Q: The target is the bacterial ribonuclease VapC: MLVDTDILIDYLRGNSHAVHYLETNVNLISISSVTVAELFQGVREGEERTRLSTTLSAFTVLPLTEEIAQTAGLYRRDFRSSIGCGLADCMIAATASHHNLELVTLNAKHFGMLPNVTIPYSKG

The starting nanobody, numbered sequentially along its chain, is: QVQLVESGGGLVQAGDSLRLSCAASGLTSSNYAMGWFRQAPGREREFVASIRRNGFAAYGTDSVKGRFAISRDNAKNTMYLQMNSLKPEDTAVYYCAAFVNPPGRPAQTYWGQGTQVTVSS

Here is the predicted structure of the unmutated complex.
Amino acid sequence: MLVDTDILIDYLRGNSHAVHYLETNVNLISISSVTVAELFQGVREGEERTRLSTTLSAFTVLPLTEEIAQTAGLYRRDFRSSIGCGLADCMIAATASHHNLELVTLNAKHFGMLPNVTIPYSKG
Amino acid sequence: QVQLVESGGGLVQAGDSLRLSCAASGLTSSNYAMGWFRQAPGREREFVASIRRNGFAAYGTDSVKGRFAISRDNAKNTMYLQMNSLKPEDTAVYYCAAFVNPPGRPAQTYWGQGTQVTVSS
Repeated sequence: MLVDTDILIDYLRGNSHAVHYLETNVNLISISSVTVAELFQGVREGEERTRLSTTLSAFTVLPLTEEIAQTAGLYRRDFRSSIGCGLADCMIAATASHHNLELVTLNAKHFGMLPNVTIPYSKG
Repeated sequence: QVQLVESGGGLVQAGDSLRLSCAASGLTSSNYAMGWFRQAPGREREFVASIRRNGFAAYGTDSVKGRFAISRDNAKNTMYLQMNSLKPEDTAVYYCAAFVNPPGRPAQTYWGQGTQVTVSS
């Protein structure tokens, strides 16, 4: 499965649903390089950065290749009127497509180009 | 060979309803997303709605979401778009698309030939 950034944010904040879901499935989890970038853009230097790196080492990180980037650009072009489907979402979607992975996210409406999307828990 | 065939377009008056259909053939499973896109004269193609195998729908704008409803019959590999309260601004060629992720192959998008919807004021 490919896990979206929103699930990982909940996990890092100790949300019980996210913790249960990810720890039950830990050997099956991949994340996009785009998710890594989104998490690190907000990290504070020192202990927080070290803990983030350690946490992410438990997951398979999938690279943003030129082929994936091309697909993401085409997704953004075709879905340009879709509310919330930004370029970062399109890059995550293209990663899931390239690797034929189920996407796990709380924002399933952002991924109308993906056939396999799971919402693992409801917010709140 | 994958084929998508749209039907149900036509000429209607503002306020009327139409139901579009898209029949898919040549796909080896139902595990693909389907969507409707439209292109008005002189405008870029725009996303209208999409639907997954499990029935989860996404819409391009709130105006469309309030008036249009997408649905899917997996047994028939057919997608529908119910269009209510049509406005002249809905005039466009409506295209069906299928988004397919075959195992061990690149993701593929298939397009239909389009069906004309014309809404007169």

A: All structures and binding effects here are computed, so experiments might show something different.

Q: What happens when the binder's Tyr32, in CDR1, changes to Glu?

A: This is expected to reduce affinity. Either residue only grazes target Pro115, but binder Asn101 loses its contact with target Ser97, so the ring may help support CDR3.

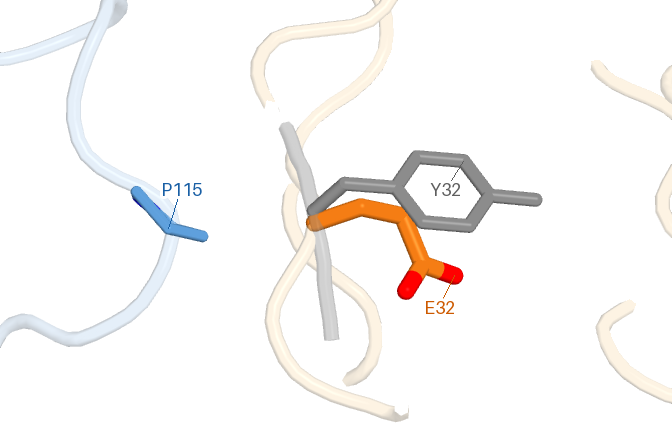
Tyr32 to Glu near target Pro115, with the old side chain gray, the new one orange and target residues blue. The close-ups each come from a single predicted structure, whose polar contacts are dashed; only those that persist from model to model count as bonds in the text.

Q: What about Ala58 to Val, in CDR2?

A: Affinity is expected to rise, and this becomes the working design. Alanine rests against target Lys109, while valine also reaches Gly112. Its extra methyl groups probably fill spare room, outweighing a new like-charge approach between binder Lys65 and target Lys109.

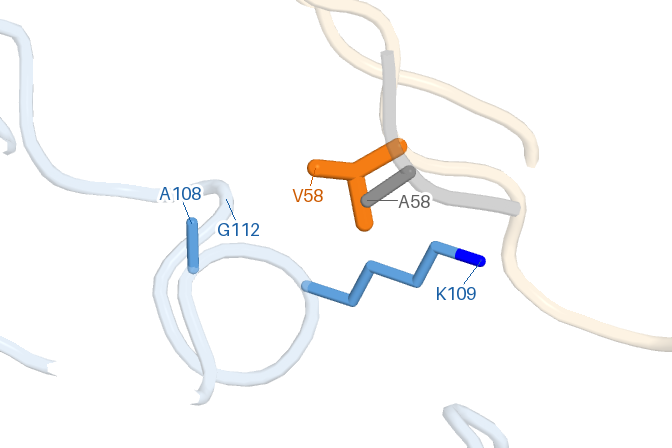
Ala58 to Val, with target Ala108, Lys109 and Gly112.

Q: And Ala107 to Ser, in CDR3?

A: The change is expected to reduce affinity. Both residues lie against target Ser97, and binder Lys65 even moves away from target Lys109, so the contacts offer no clear explanation.

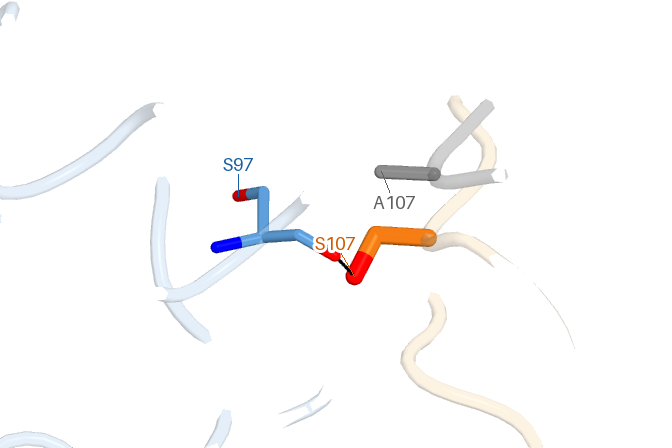
Ala107 to Ser beside target Ser97.

Q: How does Phe99 to Leu, also in CDR3, fare?

A: A large drop in affinity is expected. Phenylalanine nestles against target Phe79 and Met113, whereas the leucine variant has no reliably predicted binding arrangement. Being hydrophobic is apparently not enough here.

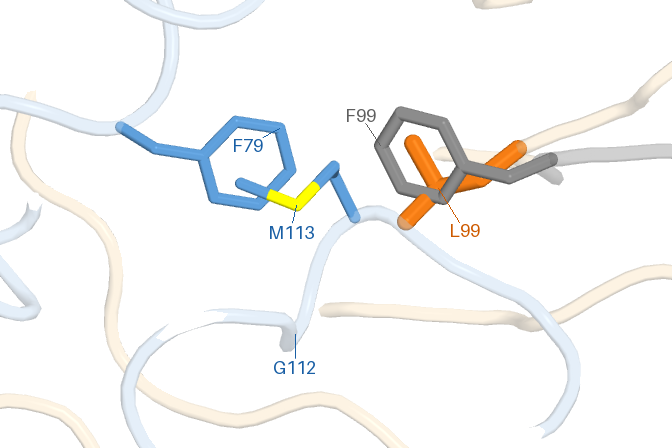
Phe99 to Leu, with target Phe79, Gly112 and Met113.

Q: What about Phe99 to Asn?

A: It too is expected to reduce affinity greatly. The complex is again uncertain, and a small polar amide seems a poor substitute for a ring against those greasy target side chains.

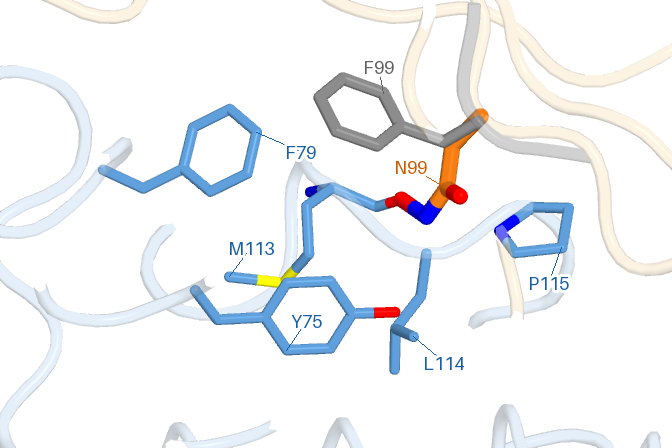
Phe99 to Asn, with target residues including Tyr75, Phe79 and Met113.

Q: What if CDR3 takes both Arg105 to Gly and Pro106 to Gly?

A: The pair is expected to enhance affinity, and both join the working design. Arg105 has no consistent partner, and Pro106 only brushes target Glu67. Afterward, Gly105 skims target His98, Gly106 forms a backbone-to-backbone hydrogen bond with it, and binder Ala107 settles against it.

Binder Asn31 also gains a hydrogen bond to target Asn100, and the Lys65 like-charge approach disappears. Flexibility may let the loop fit closer, though neither change can be credited alone.

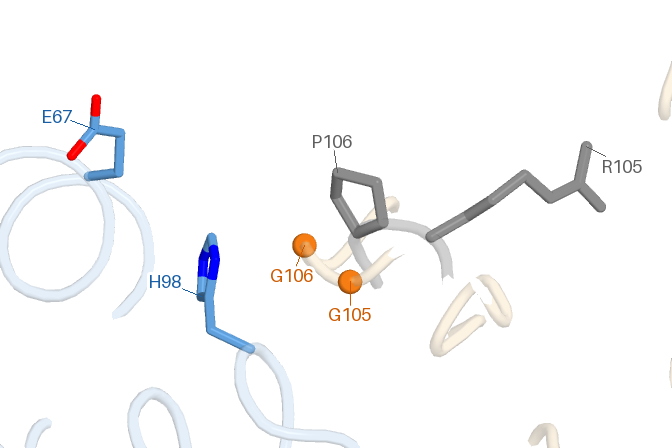
Arg105 to Gly and Pro106 to Gly, with target Glu67 and His98.

Q: What does Thr109 to Phe do in that loop?

A: Expected affinity falls steeply. Threonine lightly touches target Tyr75, and with phenylalanine the binder cannot be placed with confidence. There may be too little room for a ring.

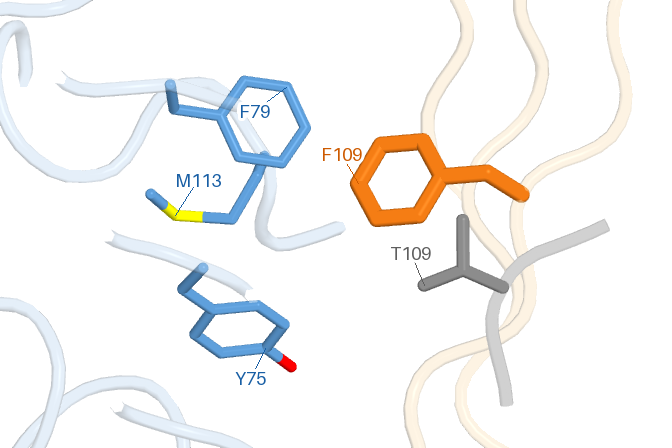
Thr109 to Phe, with target Tyr75, Phe79 and Met113.

Q: And Phe56 to Glu, in CDR2?

A: This is expected to enhance affinity, so the working design keeps it. The ring lies against target Ala108, while glutamate only grazes Ala108, Val117 and Ile119. Binder Arg53 gains a backbone-to-backbone hydrogen bond with target Pro115, suggesting that the benefit comes from how the loop sits.

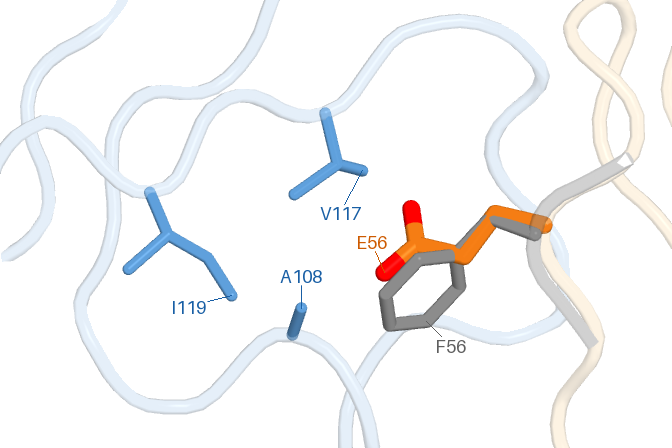
Phe56 to Glu, with target Ala108, Val117 and Ile119.

Q: How about Tyr32 to Phe together with Ser50 to Asn, in CDR2?

A: Together they are expected to reduce affinity sharply. Position 32 still brushes target Pro115. Asn50 keeps serine's hydrogen bond to the target Gly112 backbone and adds contact with Phe79, but binder Ala33 loses its contact with Pro115 and Arg53 its hydrogen bond there. Either change could be shifting the loops.

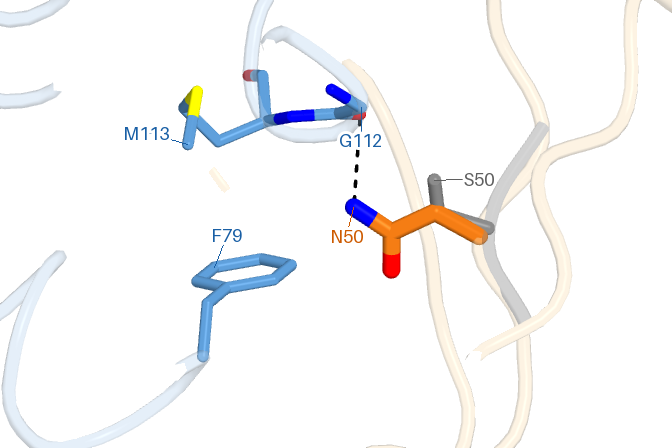
Ser50 to Asn, with target Phe79, Gly112 and Met113.

Q: What comes of Arg52 to Asn in CDR2, with Asn101 to Leu in CDR3?

A: Much lower affinity is expected. Arg52 hydrogen-bonds to the target backbone at Ala108, Phe111 and Leu114 and lies against Pro115 and Val117. The shorter asparagine retains only Pro115.

Leu101 keeps target Ser97 and adds Pro115, but binder Asn31 and Gly106 lose hydrogen bonds to target Asn116 and His98, respectively. Losing arginine's network plausibly contributes, though this pair cannot isolate it.

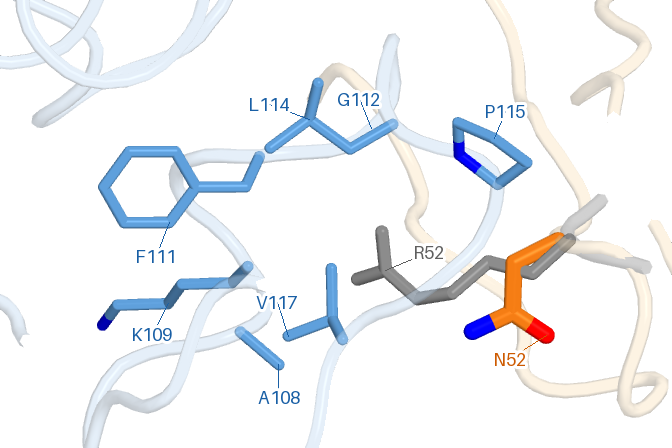
Arg52 to Asn, with target residues including Ala108, Phe111, Leu114 and Pro115.

Q: What about the neighboring Arg53 to Gln?

A: Expected affinity is about the same, and the working design stays as it is. Arginine's packing and backbone hydrogen bond with target Pro115 give way to light contact with Pro115 and Asn116. That bond therefore seems dispensable, and may not explain the gain from Glu56.

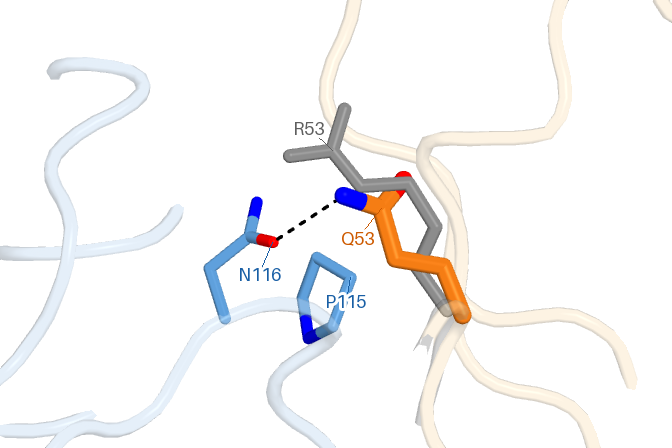
Arg53 to Gln, with target Pro115 and Asn116.

Q: And Phe99 to Ser?

A: This is expected to reduce affinity severely. No trustworthy complex emerges, and serine is probably too small and polar to cover target Phe79 and Met113.

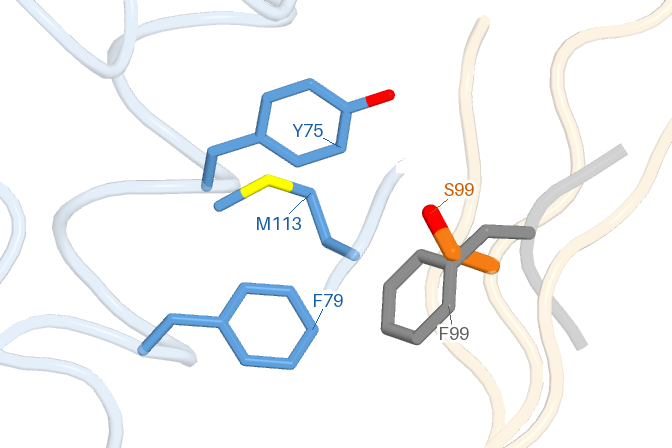
Phe99 to Ser, with target Tyr75, Phe79 and Met113.

Q: What if Arg53 to Lys is paired with Pro103 to Leu, in CDR3?

A: Little change in affinity is expected, and neither is kept. Lysine preserves arginine's contacts with target Pro115, and leucine, like proline, just skims target Asn100. Binder Ala33 loses target Pro115 and Gly106 its bond to target His98, without evident cost.

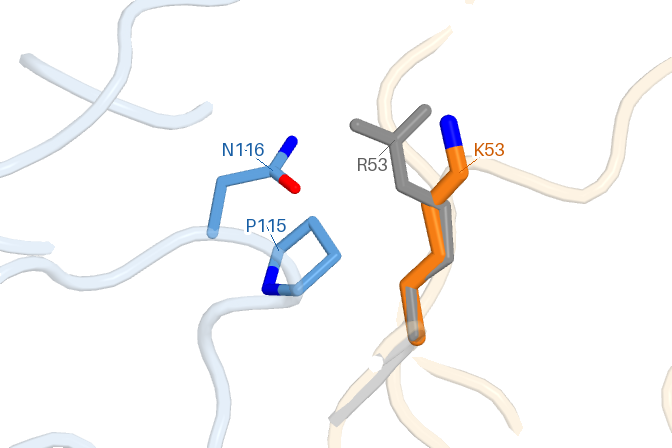
Arg53 to Lys, with target Pro115 and Asn116.

Q: How do Arg52 to Ile and Arg53 to Tyr fare together?

A: They are expected to reduce affinity greatly. The arginines' contacts around target Pro115 give way to an uncertain complex. Isoleucine's side chain cannot donate hydrogen bonds as Arg52 does, but tyrosine may share the blame.

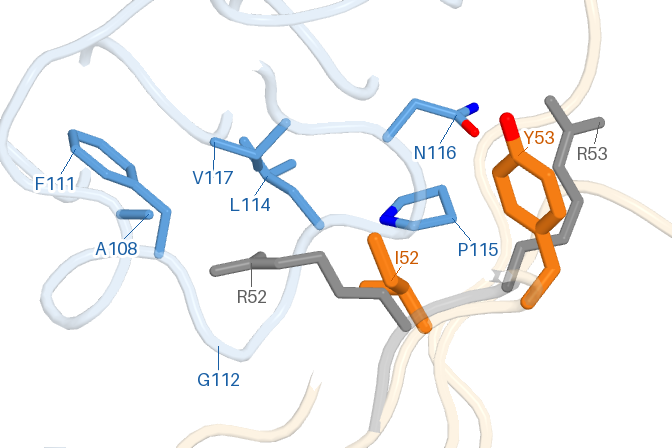
Arg52 to Ile and Arg53 to Tyr, overlaid on the working design's pose, with target residues including Ala108, Phe111, Leu114 and Pro115.

Q: What about Phe99 to Lys?

A: A steep loss of affinity is expected, with no dependable placement of the binder. Lysine would bring a charge to target Phe79 and Met113, although the losses with uncharged replacements point to the missing ring as the common cause.

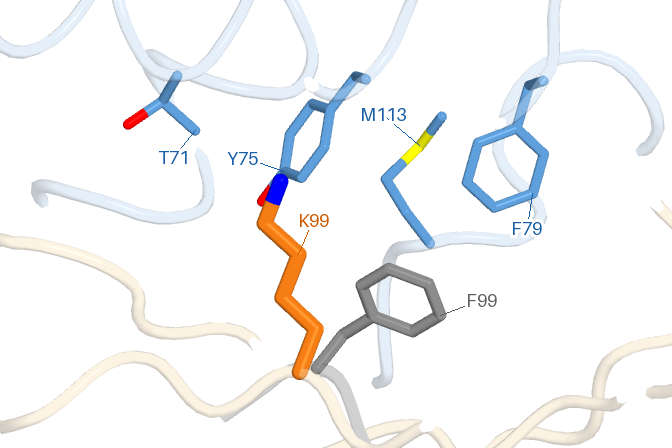
Phe99 to Lys, overlaid on the working design's pose, with target Thr71, Tyr75, Phe79 and Met113.

Q: And Asn31 to Trp in CDR1, with Asn101 to Phe?

A: Expected affinity drops substantially. Trp31 leans on target Asn116 but gives up asparagine's hydrogen bonds to Asn100 and Asn116. Phe101 keeps target Ser97 and adds Leu114 and Pro115, yet binder Gly106 and Ala107 lose their hold on target His98, and Arg53 its bond to Pro115. The combined bulk may push the loops out of place.

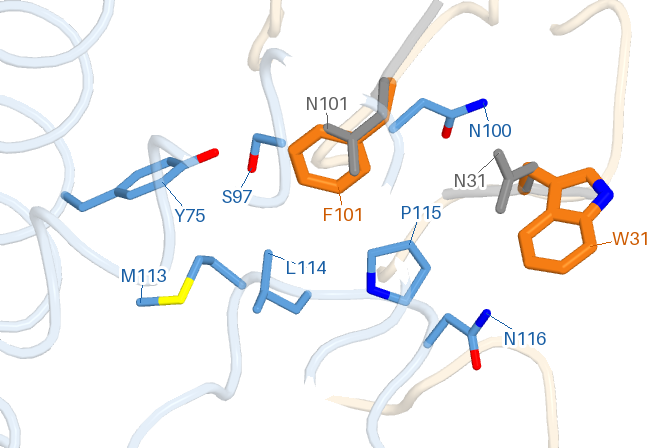
Asn31 to Trp and Asn101 to Phe, with target residues including Ser97, Asn100, Pro115 and Asn116.

Q: What does Ala33 to Met, in CDR1, do?

A: It is expected to reduce affinity markedly. Alanine fits against target Leu114 and Pro115, while methionine meets Gly112, Met113 and Leu114. Binder Ser50 loses its packing against target Gly112, and Arg52 and Arg53 lose hydrogen bonds to target Ala108 and Pro115, respectively. The longer side chain probably crowds CDR2.

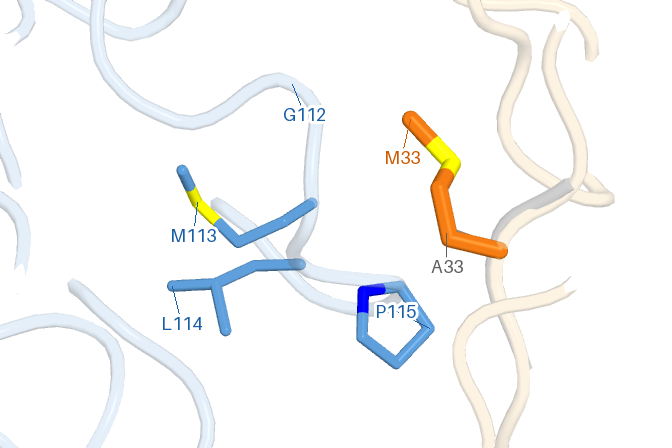
Ala33 to Met, with target Gly112, Met113, Leu114 and Pro115.

Q: What about Arg52 to Ser?

A: Lower affinity is expected. Serine touches target Pro115 but loses Val117 and all of arginine's hydrogen bonds to the target backbone. Binder Ala33 shifts from target Pro115 to Met113, and Gly106 loses its bond to target His98. This lone change suggests that arginine's reach and hydrogen-bond donors matter.

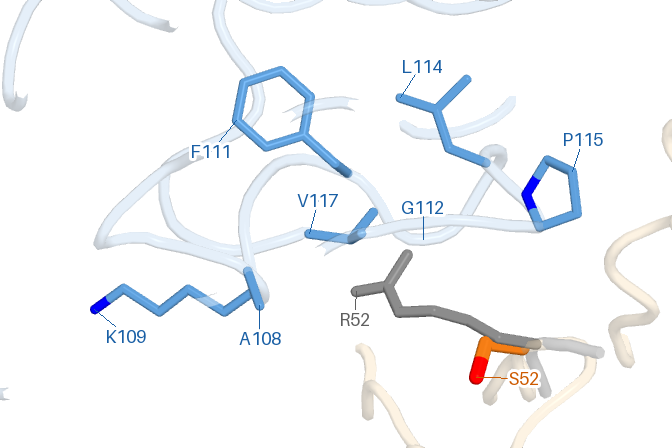
Arg52 to Ser, with target residues including Ala108, Phe111, Leu114 and Val117.

Q: Which design is best overall?

A: The one carrying Phe56 to Glu, Ala58 to Val, Arg105 to Gly and Pro106 to Gly. Its interface is confidently modelled, and its expected affinity is far above the start's.

Its sequence is: QVQLVESGGGLVQAGDSLRLSCAASGLTSSNYAMGWFRQAPGREREFVASIRRNGEAVYGTDSVKGRFAISRDNAKNTMYLQMNSLKPEDTAVYYCAAFVNPPGGGAQTYWGQGTQVTVSS

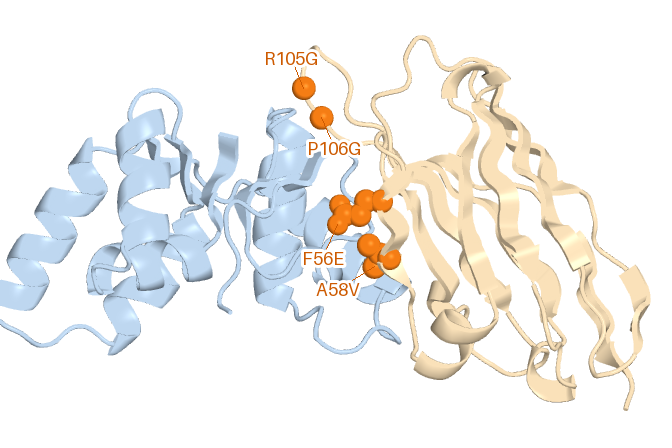
The final complex, with the target pale blue, the binder pale orange and the changed side chains as orange spheres.

Q: What does this target want from a binder?

A: The predictions favor an aromatic ring at binder position 99 against target Phe79 and Met113, and arginine at 52 to bond with the target backbone at Ala108, Phe111 and Leu114. They also favor a small residue at 33, valine at 58 against target Lys109 and Gly112, glutamate over phenylalanine at 56, and paired glycines at 105 and 106 beside target His98. Position 53 tolerates glutamine or lysine.

In the framework, binder Phe37, Phe47 and Trp111 cover target Asp78 and Phe79, while Glu44 and Arg45 form salt bridges with target Arg80 and Asp78, though no variant tests them.

The predictions argue against replacing Phe99 or Arg52, adding bulk at 33 or 109, and placing glutamate at 32 or serine at 107. Asn31, Ser50 and Asn101 are best left alone too, although the evidence there comes only from paired changes.